Mutating a minibinder against a heavy-metal-associated domain

The target is a heavy-metal-associated domain-containing protein from a Myxococcales bacterium.

Target sequence: MTTTIHEVHGMTCGGCVNTLTKALERAFPEAKVKVTLEGGRAELEGPHEPAKVAEVVEGAGFDYAGPLEA

Starting binder: SSFKETVLEVYRENPEIRRAMIEDPEDAMILIFKVLKLAAERLGMSEEEYKEAVRKYREAMHEVVEKLFKAKYSPEEILELIEEALRRVEQ

Co-folded model of the target and the binder:
Amino acid sequence: MTTTIHEVHGMTCGGCVNTLTKALERAFPEAKVKVTLEGGRAELEGPHEPAKVAEVVEGAGFDYAGPLEA
Amino acid sequence: SSFKETVLEVYRENPEIRRAMIEDPEDAMILIFKVLKLAAERLGMSEEEYKEAVRKYREAMHEVVEKLFKAKYSPEEILELIEEALRRVEQ
């Protein structure tokens, strides 16, 4: 139903990608999450609240740089 | 008191966080920034002040977490890693 793409800064390693993926999956258990180190992107497909994505990203210690058009 | 001292105080006061950081290094990233957030709240920092602190300390905190992926540390050893990382940033 809902697909959103978000720009995320501060991801420097593969472990960081896994940590953010885990955090987003815990926050939005019905969404499919894809985190890409190159370009610093988090993509969520399925039920979620886009405004809450920033809170999750920053709670994991990364810098939320805003939504991108899907 | 300083942000560093408050961070260390929060870490010492939260045995559940200390335990969780050891049990799952993937959770340690979230937990270490939860500690920083709690410290910022205790000091009454604005959201923008907290974001500045995160930018300032992010790399040092990520280095601590990366060490946790590579070896097992006691809660006291993790405290020492956090303290040293914070000290390096504050010069």

All structures and binding effects here are model predictions, and experiments might show something different.

In the starting binder, loop residue D27 forms salt bridges with the target's K22 and R26, and M29 in helix 3 rests on target T19. In helix 4, E66 and F69 graze target C13 and G15. Would D27M, M29A, E66D and F69I together be a gain or a loss for binding?

Result: A large predicted gain. M27 lies against target K22 and R26, while the binder's D24 switches its salt bridge from K22 to R26. A29, D66 and I69 make little contact, but the binder's I30 and V54 now reach target G59 and G61. Less bulk may let the helices settle closer, though no single mutation can take the credit. This becomes the current lead, on which later mutants are built until one beats it.

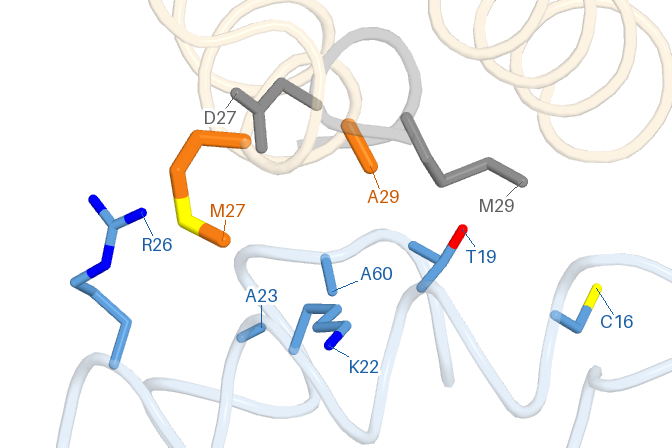
D27M and M29A near target T19, K22, R26 and A60, with old side chains gray, new ones orange and target residues blue. Dashes in these pictures mark polar contacts in a single prediction; the text follows the consensus of the predictions, so the two can differ.

The binder's loop residue E26 leans on target K22. Its R58, in helix 4, touches target G10, hydrogen-bonds to the G61 backbone and pairs with D63. After E26A and R58K, how well does it bind?

Result: Probably far less well. A26 touches target K22 and R26, but K58 keeps only the salt bridge, and the binder's I30 loses three neighbors. Lysine preserves the charge but may lack the reach of arginine's branched tip.

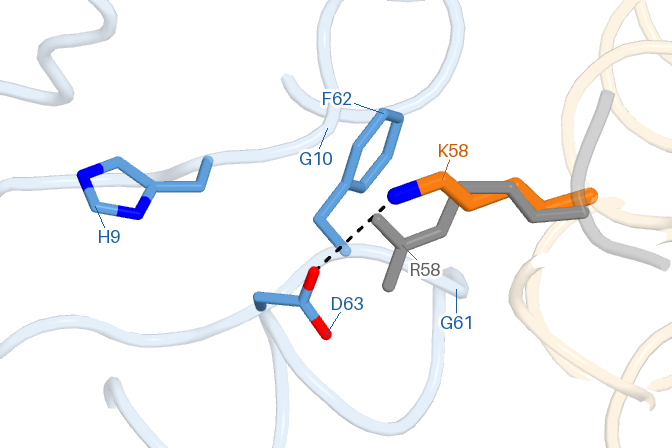
R58K beside target G10, G61 and D63.

The lead's F33, in helix 3, covers target A60 and G61, while K51 in helix 4 brushes target E58. Should a mutant with F33W and K51R bind worse?

Result: Yes, much worse, by prediction. W33 adds a hydrogen bond to the target's A60 backbone, and R51 finds no steady partner. The binder's I30 loses target G59 and A60, suggesting that the larger ring crowds its neighbor out.

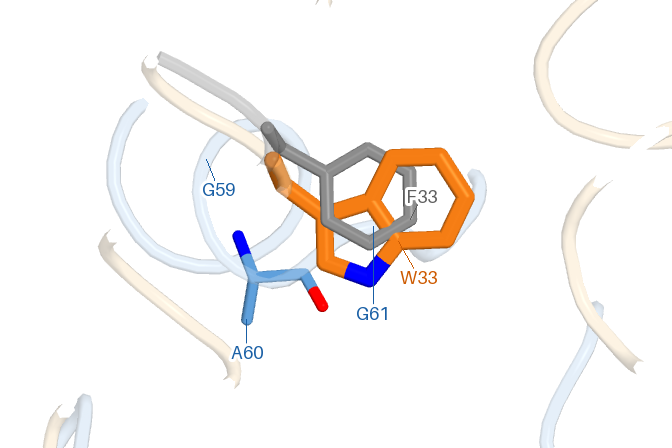
F33W beside target G59, A60 and G61.

One turn along from R58, the binder's H62 hydrogen-bonds to the target's A60 backbone and touches G61 and F62. Does a mutant with R58S and H62F outperform the current lead?

Result: No, it is predicted to underperform badly. The binder docks differently, with the new phenylalanine on target T19, K22 and A23, and the serine just skimming T19. Losing both backbone hydrogen bonds probably removes what held helix 4 in register.

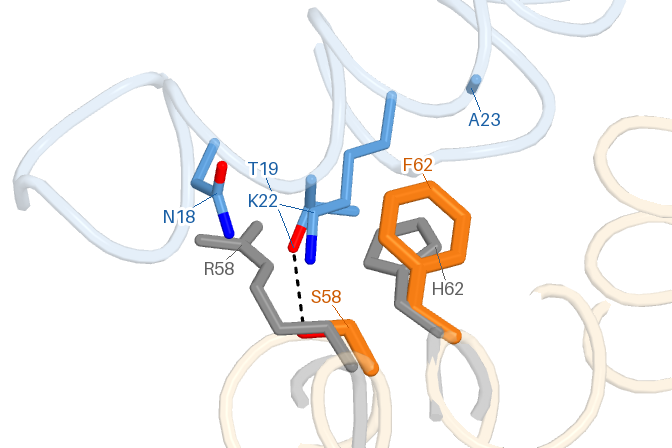
H62F and R58S near target T19, K22 and A23, with the old binder laid onto the new pose.

The binder's A29 sits just within reach of target T19, G59 and A60, and K51 lightly meets E58. Is the pair A29Q and K51T deleterious to binding?

Result: Yes, severely so in the prediction, which yields no reliable docking arrangement. Glutamine may be too long for the space at position 29, but K51T could also contribute.

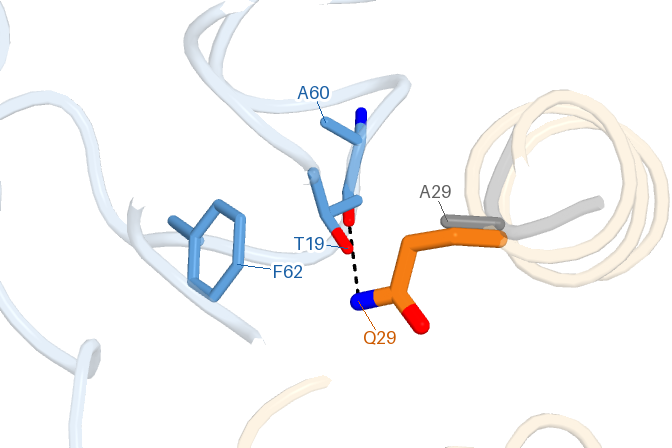
A29Q near target T19, A60 and F62.

The binder's I30, in helix 3, nestles among target A23, G59 and A60, next to F33 on A60 and G61. Its E26 touches target K22, and I69 grazes N18. Would E26L, I30R, F33M and I69V be a gain or a loss?

Result: A large predicted loss, with the binder's placement left uncertain. One plausible cause is that arginine brings a charge into a small nonpolar patch.

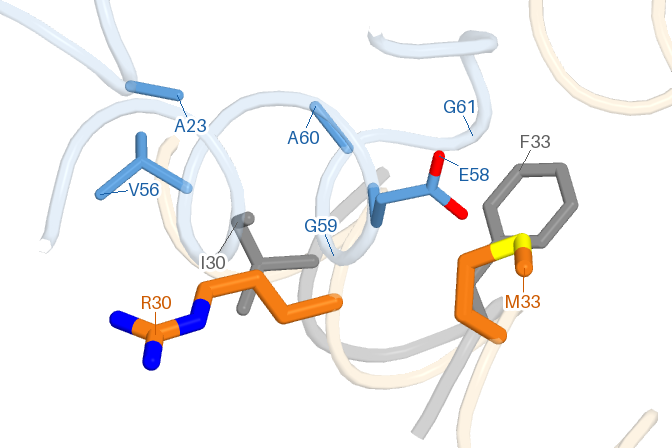
I30R and F33M near target A23, G59, A60 and G61.

The lead's M27 lies along target K22 and R26, near I30 on its patch. In helix 4, V54 touches target G61 and R55 pairs with D63. After M27H, I30V, V54T and R55K, how well does it bind?

Result: Probably less well. H27 hydrogen-bonds to target R26, but the shorter V30 reaches only A60, and T54 and K55 make no lasting contact. The binder's R58 also lets go of target G10 and G61. New salt bridges elsewhere apparently fail to replace the close fit.

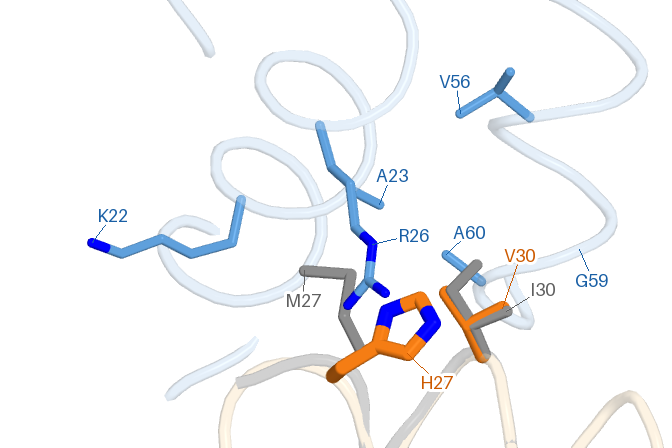
I30V and M27H near target K22, A23, R26 and A60.

The binder's M27 touches target K22 and R26, and I30 touches A23, G59 and A60. Should restoring the original aspartate with M27D, together with I30M, weaken binding?

Result: Yes, it is expected to. D27 forms a salt bridge with target R26, and M30 keeps all of isoleucine's neighbors. An exposed charge pair may be worth less than nonpolar contact, or flexible methionine may fit position 30 less firmly.

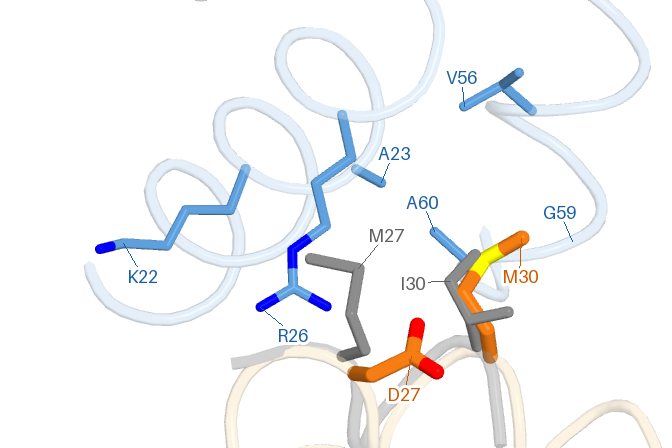
I30M and M27D near target A23, R26, G59 and A60.

In the binder's loop, D24 pairs with target R26 and M27 rests on K22 and R26. R58 holds target G10, G61 and D63, while I69 skims N18. Does a mutant with D24E, M27I, R58K and I69F outperform the lead?

Result: No, it is predicted to fall far short, and no trustworthy complex emerges. R58K is a suspect, given the contacts lysine lost earlier, but it is one of four changes.

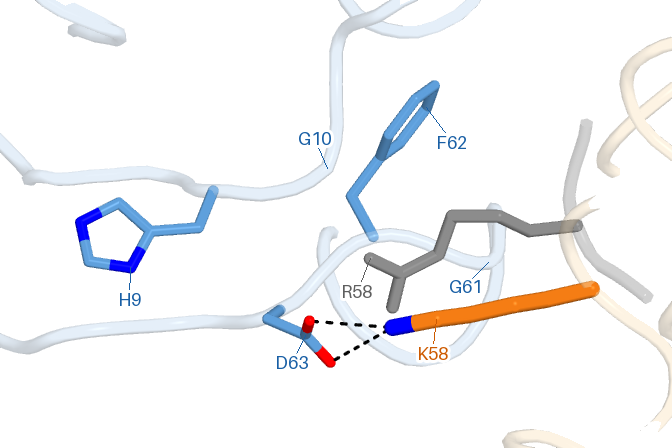
R58K near target G10, G61, F62 and D63.

The binder's A29 has only faint contact with target T19, G59 and A60, whereas R58 grips G10, G61 and D63. Are A29G and R58K together deleterious?

Result: Yes, strongly, according to the prediction, which cannot place the binder with confidence. Glycine may loosen helix 3, while lysine may weaken the hold of helix 4.

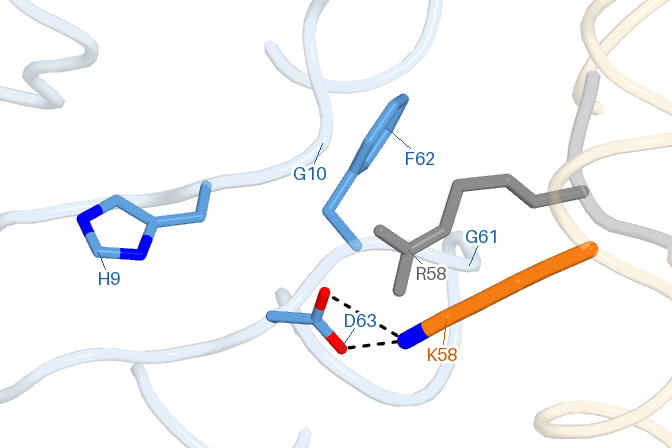
R58K with target H9, G10, G61 and D63.

The lead's E26 touches target K22, I30 sits on A23, G59 and A60, and both R55 and R58 pair with D63. Would the conservative mutations E26D, I30L, R55K and R58K be a gain or a loss?

Result: A large predicted loss, without a dependable binding geometry. Every charge is preserved and position 30 stays nonpolar, which suggests that side-chain shape and length matter here.

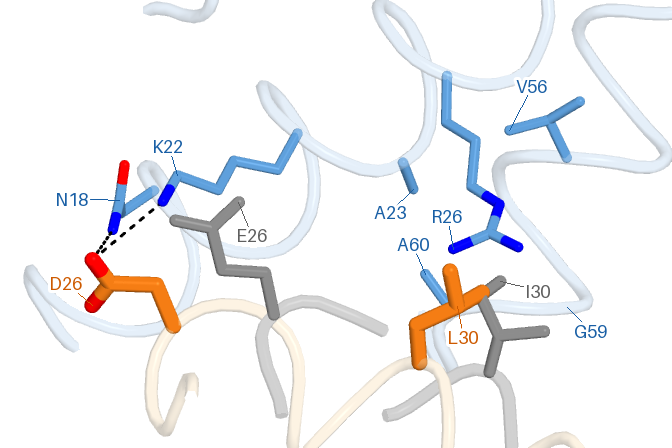
I30L and E26D near target K22, A23, G59 and A60.

The binder's last residue, Q91, has no steady target contact, unlike I30 on A23, G59 and A60. After I30G and Q91N, how well does it bind?

Result: Probably far less well, and its position on the target is unresolved. I30G is the likelier cause, since it removes a central side chain and puts glycine in a helix.

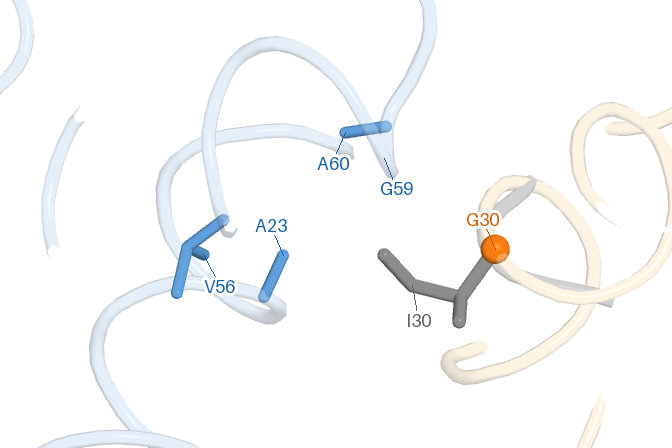
I30G near target A23, V56, G59 and A60.

The binder's V65, in helix 4, just reaches target T19, and L81 in helix 5 makes no steady contact. Should a mutant with V65A and L81M bind worse?

Result: No, it should bind better, by prediction. Neither new residue adds a contact, but the binder's A29 now rests on target A60, and D66 touches G15 and hydrogen-bonds to N18. The binder's R55 loses its salt bridge. Alanine may allow a closer approach, though an indirect effect of L81M remains possible. This is the new lead.

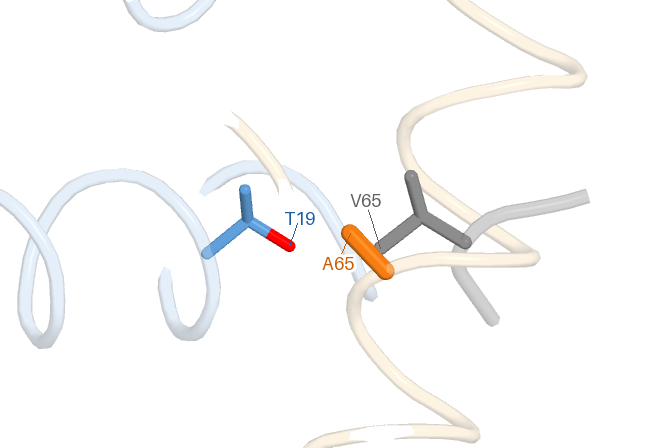
V65A beside target T19.

In this lead, E26 touches target K22 and pairs with R26, I30 keeps its patch, A65 grazes T19 and I69 rests on K22. Does a mutant with E26D, I30E, A65Y and I69Q outperform it?

Result: No, it is predicted to do much worse. D26 and E30 form salt bridges with target K22 and R26, but Y65 only skims the surface and Q69 loses contact. The binder's A29 comes off target A60. A charge at 30 and bulk at 65 may both spoil the fit.

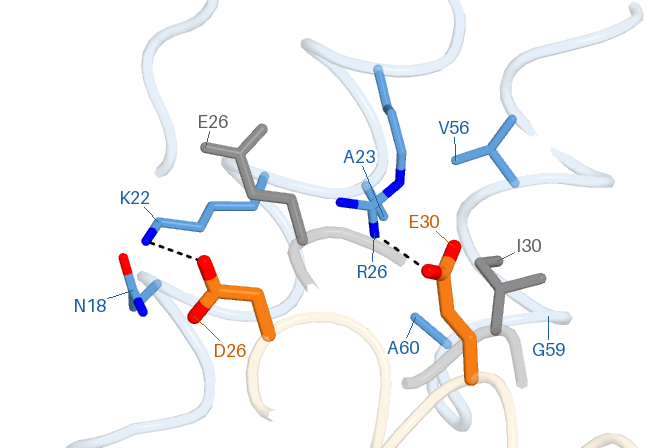
I30E and E26D near target K22, A23, R26 and A60.

The binder's M27 now rests on target R26, and F33 still covers A60 and G61. Is the pair M27Q and F33Q deleterious?

Result: Yes, the predicted harm is large. Q27 still touches target R26 and Q33 reaches G59 and G61, but binder positions 29, 30 and 33 all lose A60. The phenyl ring probably helps hold this nonpolar cluster together.

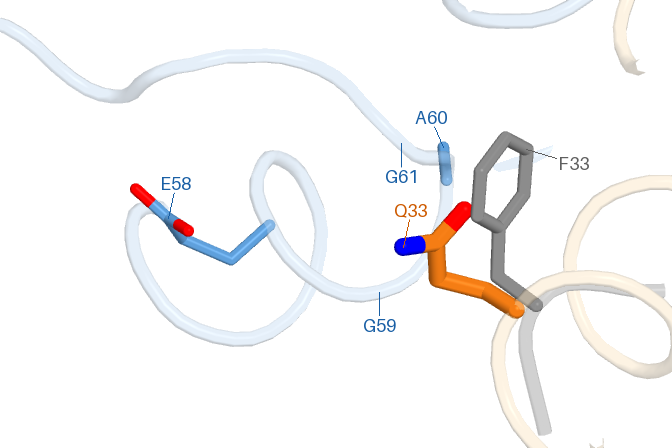
F33Q beside target G59, A60 and G61.

The lead's E26 meets target K22 and R26, A29 touches A60, R58 holds G10, G61 and D63, and D66 meets G15 and N18. Would E26W, A29E, R58K and D66N be a gain or a loss?

Result: A large predicted loss, leaving no credible docking. Glutamate seems ill suited to the tight spot by target A60, but four interface changes cannot be untangled.

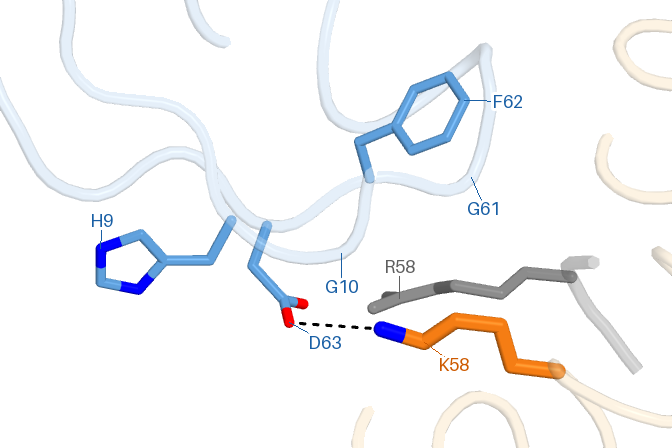
R58K near target G10, G61 and D63.

The binder's E26 lies by the target's positively charged K22 and R26, and A65 brushes T19. After E26K and A65G, how well does it bind?

Result: Probably much less well. K26 still touches target K22 but loses the salt bridge, G65 makes no steady contact, and the binder's A29, I30 and D66 each lose a contact. Charge repulsion and a more flexible helix 4 are both plausible causes.

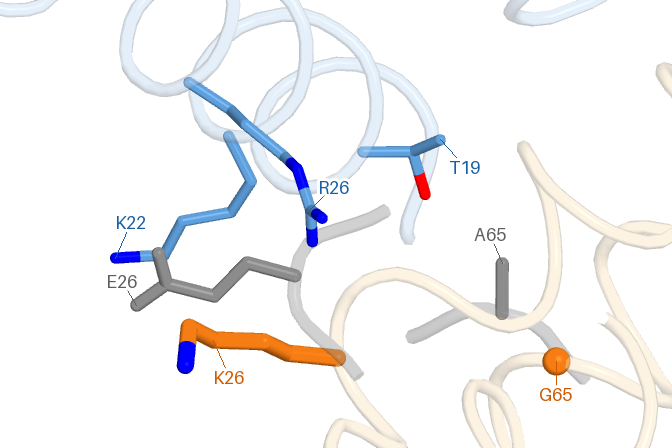
E26K and A65G near target T19, K22 and R26.

The binder's loop residue D24 pairs with target R26, while its E63, in helix 4, has no steady partner. Should a mutant with D24E and E63R bind worse?

Result: No, it is expected to bind better. E24 keeps the salt bridge, and the binder's E26 now also lies against target R26. The longer acid may help the loop settle. R63 still makes no steady contact, so any contribution from it is unexplained. Both mutations are kept.

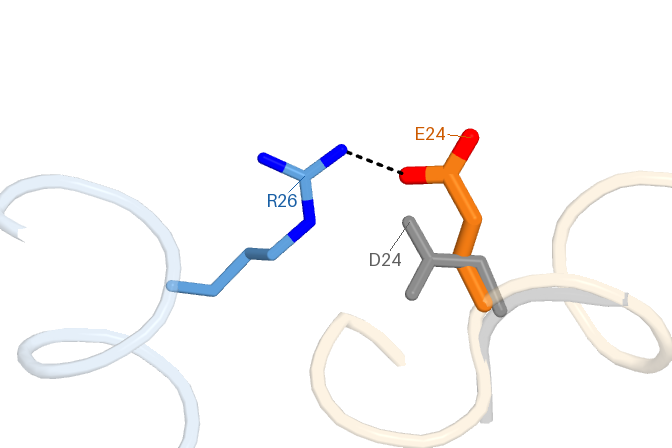
D24E beside target R26.

This last mutant is the best design, with a confidently modelled interface and far better predicted binding than the start. It carries D24E, D27M, M29A, E63R, V65A, E66D, F69I and L81M.

Final binder: SSFKETVLEVYRENPEIRRAMIEEPEMAAILIFKVLKLAAERLGMSEEEYKEAVRKYREAMHRVADKLIKAKYSPEEILEMIEEALRRVEQ

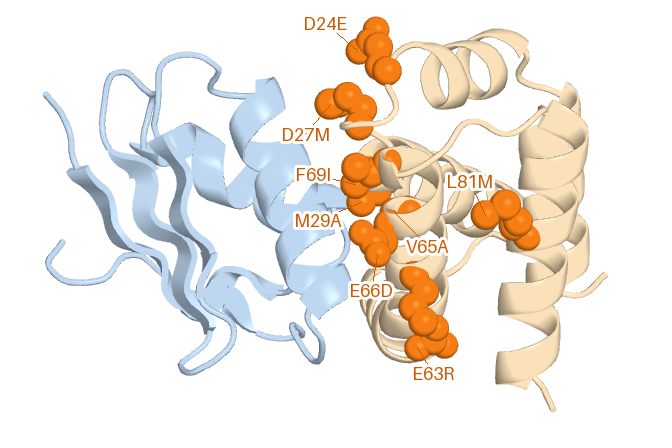
The final complex, with the target pale blue, the binder pale orange and side chains that differ from the start as orange spheres.

The predictions favor a close nonpolar fit over the target's A23, G59, A60 and G61, supplied by the binder's I30 and F33, with A29 and V54 alongside. In helix 4 they favor R58, which reaches target G10, the G61 backbone and D63, and H62, which bonds to the A60 backbone and touches C16 and F62. Further along, a small A65 accompanies D66 on target G15 and N18, and I69 on K22. Target R26 appears to suit binder glutamates at 24 and 26, with methionine at 27.

The predictions disfavor designs with glycine in the contacting helices, long side chains at 29, charge at 30, tryptophan or glutamine at 33, or lysine at 26 or 58. Mutations always came in groups, so these individual preferences are inferences. Across the mutants, extra salt bridges and hydrogen bonds do not appear to make up for a poorer fit around the target's G59, A60 and G61.